The binder, a nanobody, covered a patch of loops, helices and a short stretch of strand on a TlpA family protein disulfide reductase from Telmatospirillum. All structures and binding effects here were computed rather than measured, and may be mistaken.

Target sequence: MTARWKRTLLAASLLLAAGAMPAAGPVAAAEPRTLPAITFLDRDGHTVTLDAFKGKVVILDFWATWCPPCREEFPQLDAMQGHLSEKGVVVVAVSVDRGGLKAVDRFFAETHVKNLDKYYDVSGASAHSLGIDGLPTTLVLDRQGREAARYVGYISWSSPETVALLQRLLAGG

Starting nanobody: DVQLQASGGGSVQAGGSLRLSCVASQNIFSNYDVGWYRQVPGSQRERVALIMGDRIFYAGSVEGRFTISRDNAKNSIYLQMNNLKPEDSAVYYCRAVYYRDYWGQGTQVTVSS

Predicted starting complex, target first:
């Protein structure tokens, strides 16, 4: 299923800023928060930090192959990476499977993931450091790597609230 | 919609034990990430114990004294609390994360010195 990103949200974000509208939308316009330093691995086993993604809006997703709502959300995330990469959005899906890259490889092959890169943290320490107590949990980071939103459980990335947030973060920064 | 009901709280002397129970209105716990949290008025809710996949986590202040468990046949999770201290007094909440984030209403634990 292809995700549709409404172009009008960019204009709505500008209008809200110009009109001094309160930040009372469904996704709170809370001050972005600096995250603790975390590390995880890429497909080659190299250490990755969030600095690798600065300059981009990041959808940081923590998941596992044994997590049913994670598996259900994954096609949305894959489609988003395919459609939004040129707009400056990157999806960083970090598996906490104890099976590491092998578990991720098997899942990607079984489900035909096309656009997402493979990231993992066998220790689970990155999720723990971020206070992630259940899967899936997704953080949306601004272009400076600060947390602008956090979603626990399954969400629809086509909702007006999530679309408006991404548009605002892409426009700002 | 899923409801979580926490029970088993009460008053106990320091050094005593309590067992908290959390029952779901639907059969949801087999694959859920589940946990117990506590809150003292005026403070933020703190993680006490968590089962996430095959990992179990405890707050340092309760490790060795508290045990989280899950019984899928009874659609329940538990928190066994031993050697209770006055600083354990709080409202205890159960939580389950799956497609959505579910919270129980809480059960009061009061430990007197």

Numbering ran sequentially along each chain, not by an antibody scheme. Each variant was built on and compared with the reference, the best design up to that point. Mutations were always in the binder.

## Variant 1

Gly53Asp altered a CDR2 residue that grazed target Trp66, and Tyr98Phe a CDR3 ring resting on target Pro68 and Pro69. The pair was predicted to stand far below the reference. No reliable pose emerged, leaving the cause unclear.

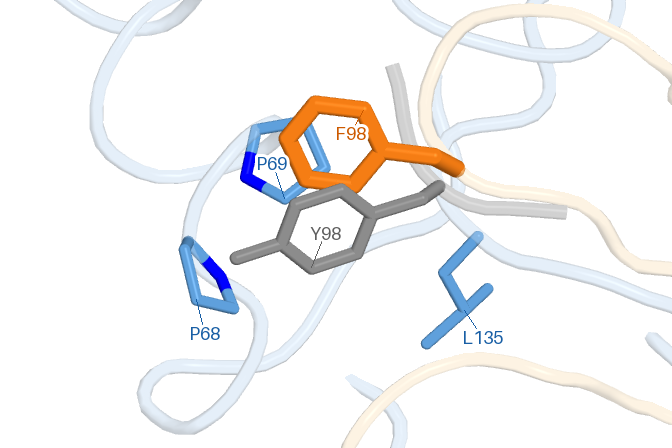
Tyr98Phe overlaid on the earlier pose near target Pro68, Pro69 and Leu135, with old side chains gray, new ones orange and target residues blue. Each close-up shows one of several predicted models, with close polar atoms joined by dashes; the text counts only contacts that most of the models share.

## Variant 2

Ser30Val, at a CDR1 site without steady contact, accompanied Gly53Asp and Met52Trp. CDR2's Met52 had lain against target Asp133, Gly134 and Leu135. The set was predicted to render the binder less potent. Trp52 reached target Val96 and Gly124 but left Asp133 and Gly134, while Asp53 met target Trp66. Binder Asp54 stopped packing against target Arg98, so the losses may have outweighed the gains.

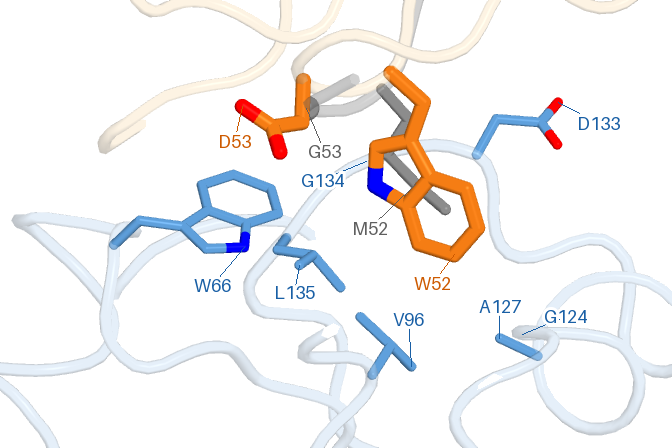
Met52Trp and Gly53Asp near target Trp66, Val96 and Leu135.

## Variant 3

Arg95Phe, Val97Lys and Tyr98Ile changed CDR3 residues that had, respectively, formed a salt bridge with target Asp133, touched target Gly134 and Val152, and covered the two prolines. Predicted affinity fell sharply. The complex could not be modelled confidently; placing lysine's charge against a nonpolar surface was one possible cause.

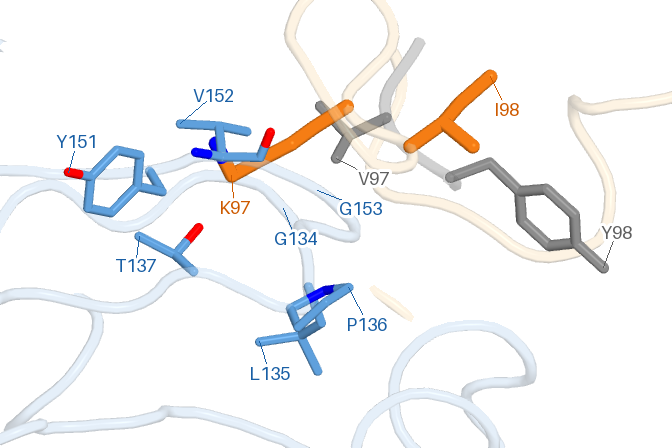
Tyr98Ile and Val97Lys overlaid on the earlier pose near target Gly134, Leu135 and Val152.

## Variant 4

Met52Trp and Tyr98Phe altered the contacts with target residues 133–135 and the prolines. The calculations suggested poorer binding. Trp52 touched target Val96, Gly124, Ala127 and Leu135, again leaving Asp133 and Gly134, and Phe98 kept only target Pro69. Either loss could have mattered.

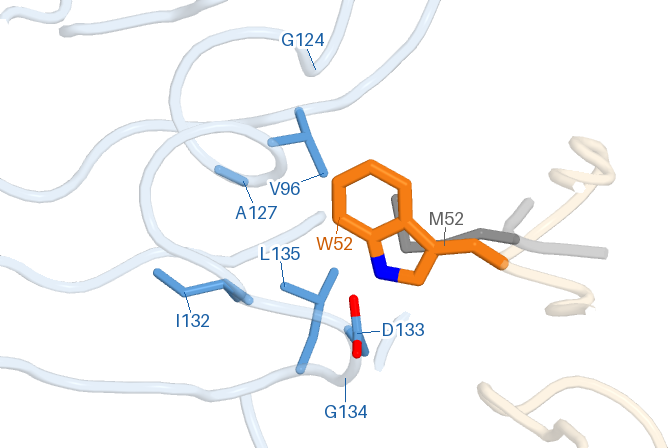
Met52Trp near target Val96, Gly124, Ala127 and Leu135.

## Variant 5

Ser30Val returned with Asp33Asn. CDR1's Asp33 had touched target Gly134 and hydrogen-bonded to the Leu135 backbone. This binder was predicted to outbind the reference, and replaced it. Asn33 kept both contacts and packed against Leu135, binder Met52 gained target Trp66, and Val30 made no steady contact. A neutral amide plausibly suited backbone atoms near the acidic target Asp133 better than a carboxylate.

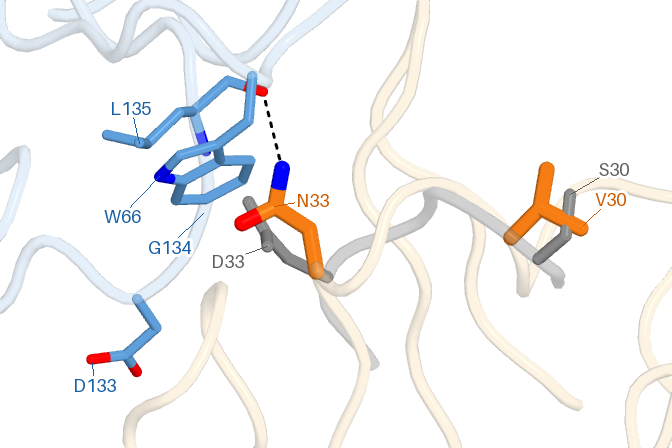
Asp33Asn and Ser30Val, with target Trp66, Asp133, Gly134 and Leu135.

## Variant 6

Arg55Lys, Tyr99His and Asp101Tyr came together. CDR2's Arg55 had hydrogen-bonded to the backbone of target Val96 and Val122, and CDR3's Asp101 had touched target Val152. Tyr99 had packed against target Pro69, Glu72 and Tyr154, hydrogen-bonding to Glu72 and, backbone to backbone, to Tyr154. Predicted binding was much weaker. No dependable pose remained, perhaps because two hydrogen-bonding sites changed at once.

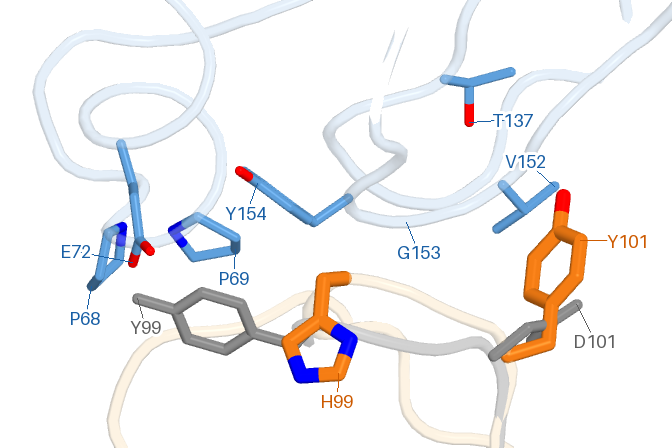
Tyr99His and Asp101Tyr overlaid on the earlier pose near target Glu72, Val152 and Tyr154.

## Variant 7

Asn31Ser changed a CDR1 residue brushing the target around Trp66 and Pro68, and Tyr99Lys replaced the ring beside target Pro69 and Glu72. The variant stood far below the reference in the prediction. Ser31 remained peripheral. Lys99 retained the Tyr154 contacts and formed a salt bridge with Glu72 but lost Pro69, suggesting that charge pairing could not replace ring packing.

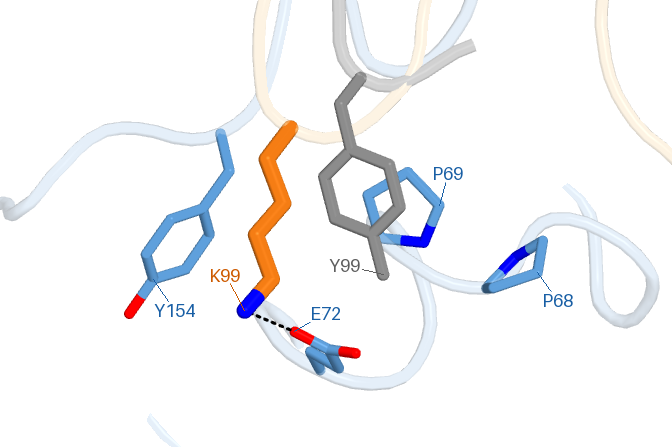
Tyr99Lys near target Pro69, Glu72 and Tyr154.

## Variant 8

Gly53Ala added a methyl group near target Trp66, and Tyr99Ile removed the ring and hydroxyl facing target Glu72. Modelling indicated a much less potent binder. Its placement was uncertain, though isoleucine's inability to hydrogen-bond to Glu72 may have contributed.

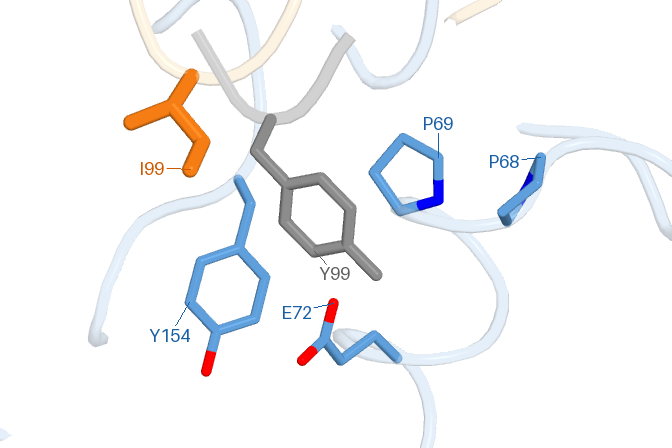
Tyr99Ile near target Pro69, Glu72 and Tyr154.

## Variant 9

Asp54Leu removed CDR2's salt bridge to target Arg98, Arg55Pro removed the side chain bonded to target Val96 and Val122, and Asp101Tyr changed the target Val152 contact. Computed affinity dropped steeply. No trustworthy pose was found, plausibly because leucine and proline could not supply those polar interactions.

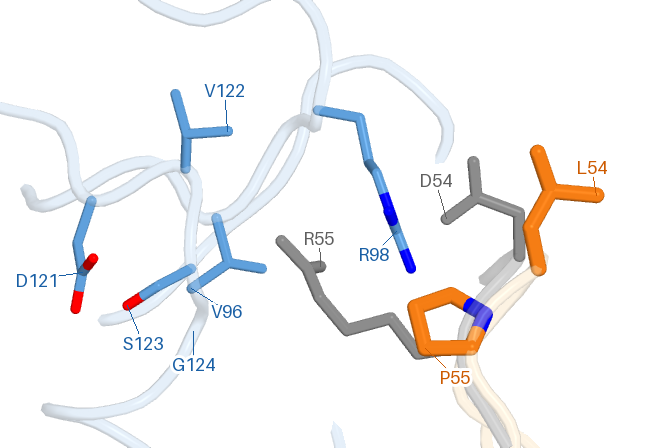
Arg55Pro and Asp54Leu overlaid on the earlier pose near target Val96, Arg98 and Val122.

## Variant 10

Asn31Arg and Asn33Gln lengthened residues that had grazed target Pro68 and bonded to the target Leu135 backbone, respectively. The model suggested far poorer binding. Arg31 barely reached Pro68, while Gln33 kept the bond and added target Trp66. However, the pose shifted and binder Met52 lost Trp66 and Leu135, perhaps through crowding.

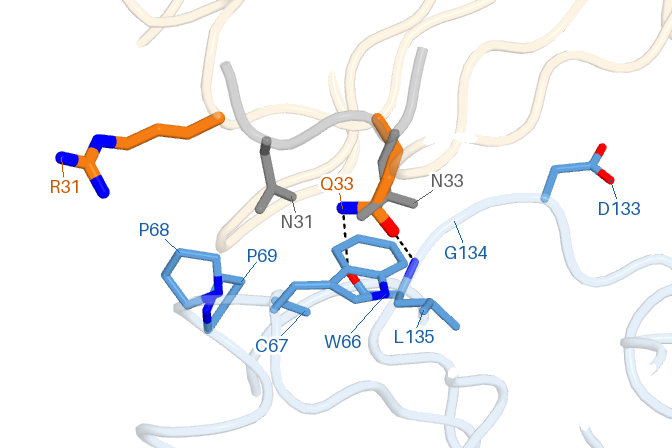
Asn33Gln and Asn31Arg near target Trp66, Pro68 and Leu135.

## Variant 11

Asp54Ile replaced the partner of target Arg98, and Tyr99Asp that of target Glu72. This binder was expected to underperform the reference badly. It could not be placed with confidence; a lost salt bridge and a new acid near Glu72 were both plausible causes.

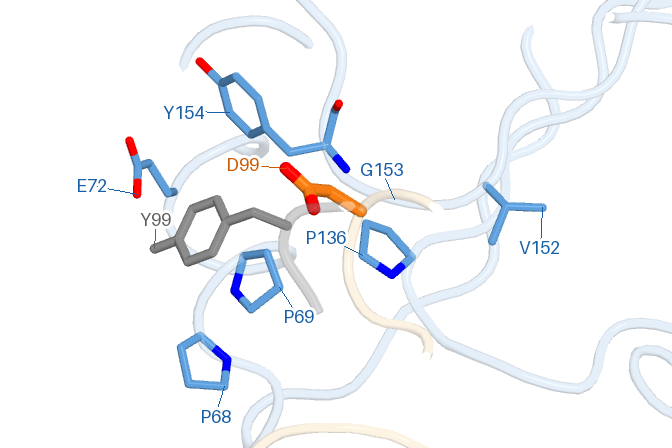
Tyr99Asp overlaid on the earlier pose near target Pro69, Glu72 and Tyr154.

## Variant 12

Met52Trp and Gly53Asp were retried where Met52 now touched target Trp66 and Leu135, and Gly53 grazed Trp66. Predicted binding was stronger, making this the reference. In a shifted pose, Trp52 spanned target Trp66, Val96, Gly124, His128, Asp133 and Leu135 and hydrogen-bonded to the Asp133 backbone. Asp53 packed against Trp66, while binder Asp54 lost its packing on target Arg98 but kept the salt bridge. Only Asn33 distinguished this sequence from variant 2, so the amide apparently allowed the large indole to seat well.

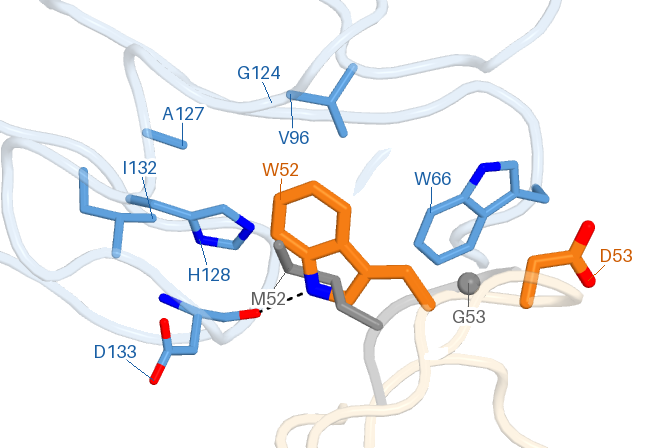
Met52Trp and Gly53Asp near target Trp66, His128 and Asp133.

## Variant 13

Asp53Phe and Tyr98Trp enlarged the residues against target Trp66 and the prolines. Their predicted standing was far below the reference. No convincing pose emerged, and either ring may have been too bulky.

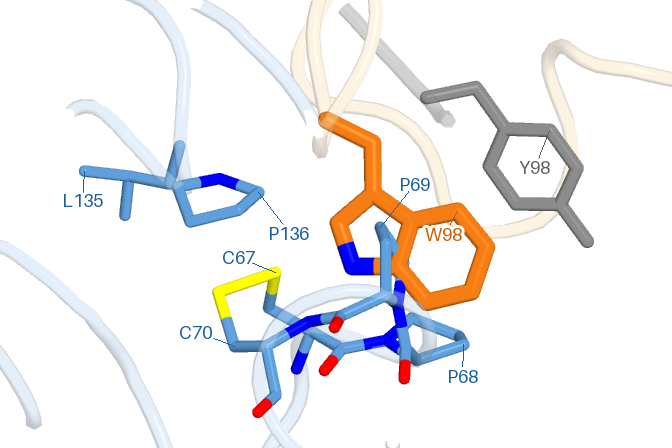
Tyr98Trp overlaid on the earlier pose near target Pro68, Pro69 and Leu135.

## Variant 14

Asn33His replaced the amide bonded to the target Leu135 backbone, and Asp54Thr the acid paired with target Arg98. They were predicted to make the binder much less potent. His33 added target Trp66 but lost its hydrogen bond, Thr54 scarcely reached Arg98, and binder Trp52 lost its bond to target Asp133. New contacts with target Ala127 and Ser123 apparently could not compensate.

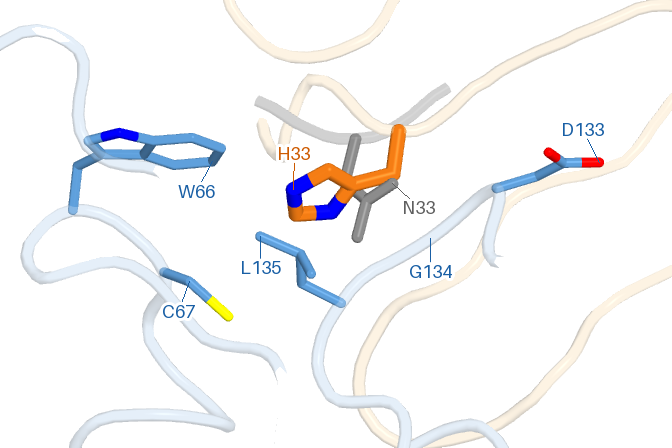
Asn33His near target Trp66, Gly134 and Leu135.

## Variant 15

Asp54Ser removed the charge facing target Arg98, while Tyr98Ala and Tyr99Gln removed both rings over target Pro68, Pro69 and Glu72. Modelled affinity decreased greatly. The pose was unresolved, probably because so much of the interface was stripped away together.

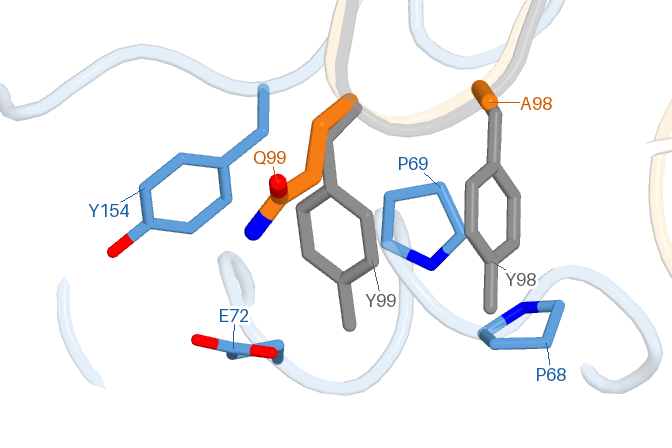
Tyr99Gln and Tyr98Ala overlaid on the earlier pose near target Pro68, Pro69 and Glu72.

## Variant 16

Asn31Ser and Arg100Gly changed residues without steady contacts, and Asp53Arg one lying against target Trp66. The computation suggested better binding, and this became the reference. Arg53 still packed against Trp66, Ser31 grazed the target, Gly100 stayed out of steady contact, and binder Asn33 lost its packing on target Leu135. Arginine can stack favorably on tryptophan, but the contacts did not clearly explain the gain or single out a mutation.

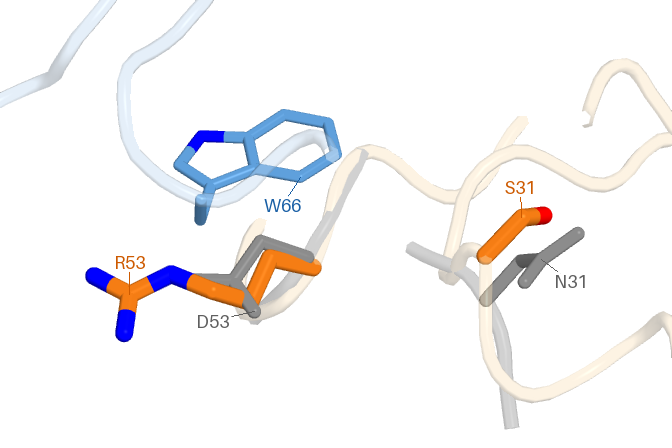
Asp53Arg and Asn31Ser with target Trp66, the old binder overlaid on the new pose.

## Variant 17

Arg53Lys changed the cation on target Trp66, and Val97Ile enlarged a residue touching target Gly134, Leu135 and Val152. This binder was predicted to fall well short of the reference. Lys53 kept Trp66, but Ile97 traded Leu135 for target Asp133 and the pose moved. Although binder Arg95 gained a salt bridge to Asp133, binder Arg47 and Trp52 lost their packing on target His128. The extra bulk may have displaced the binder.

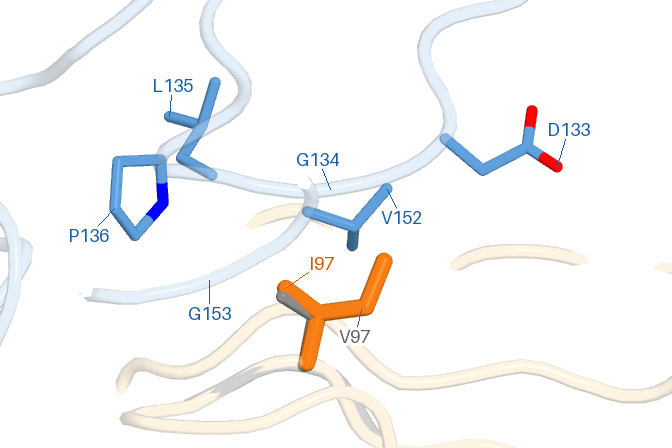
Val97Ile near target Gly134, Leu135 and Val152, the old binder overlaid on the new pose.

## Variant 18

Trp52Leu shrank the residue spanning target Trp66, His128 and Asp133, and Arg53Met removed the charge beside Trp66. Computed binding was weaker. The pose shifted, with Met53 spreading over target Ala64, Trp66, Cys67 and Leu135. Leu52 touched only target residues 133–135, so losing the indole's reach and hydrogen bond probably outweighed that gain.

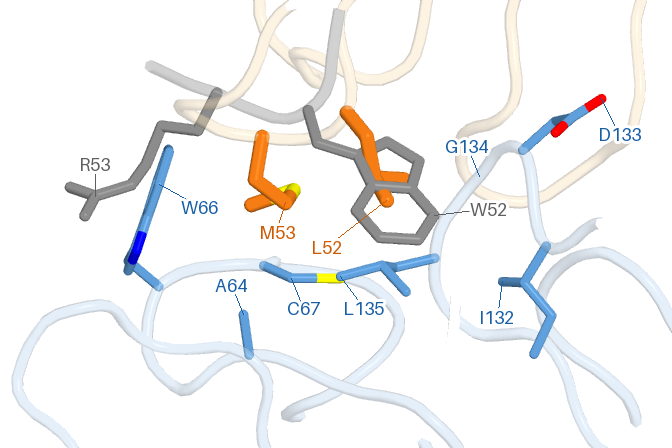
Trp52Leu and Arg53Met near target Trp66, Asp133 and Leu135, the old binder overlaid on the new pose.

## Final design

Variant 16 was the best overall, carrying Ser30Val, Asn31Ser, Asp33Asn, Met52Trp, Gly53Arg and Arg100Gly. It was predicted to bind far better than the starting nanobody, with a confidently modelled interface.

Final sequence: DVQLQASGGGSVQAGGSLRLSCVASQNIFVSYNVGWYRQVPGSQRERVALIWRDRIFYAGSVEGRFTISRDNAKNSIYLQMNNLKPEDSAVYYCRAVYYGDYWGQGTQVTVSS

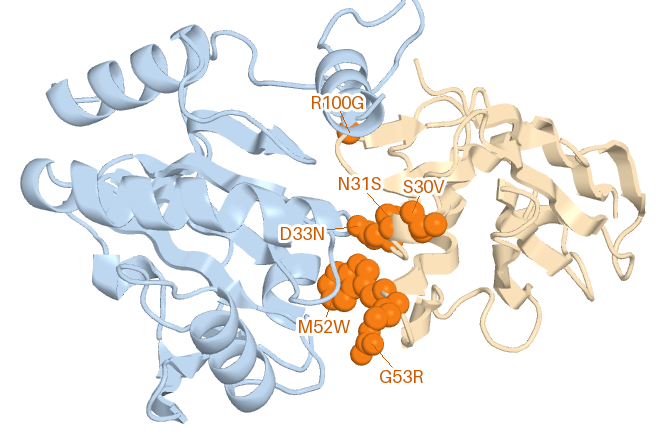
The final complex, with the target pale blue, the binder pale orange and side chains differing from the start as orange spheres.

At the target's Asp133–Leu135 loop, the predictions favored a short neutral amide at binder position 33 together with tryptophan at 52, both hydrogen-bonding to backbone. The unmutated framework residues Tyr37, Arg47 and Leu50 also held Asp133. Beside target Trp66, the best design had arginine at 53.

On the flanks, the predictions favored keeping the binder's acidic Asp54 against target Arg98, Arg55 against the target Val96 and Val122 backbone, compact Val97 by target Val152, and Tyr98 and Tyr99 over the target's prolines and Glu72. Every variant changing one of these fared worse, although always with other mutations present. The changes to avoid appeared to be losing those rings or polar partners, enlarging position 33 or 97, and installing Trp52 while position 33 remained acidic.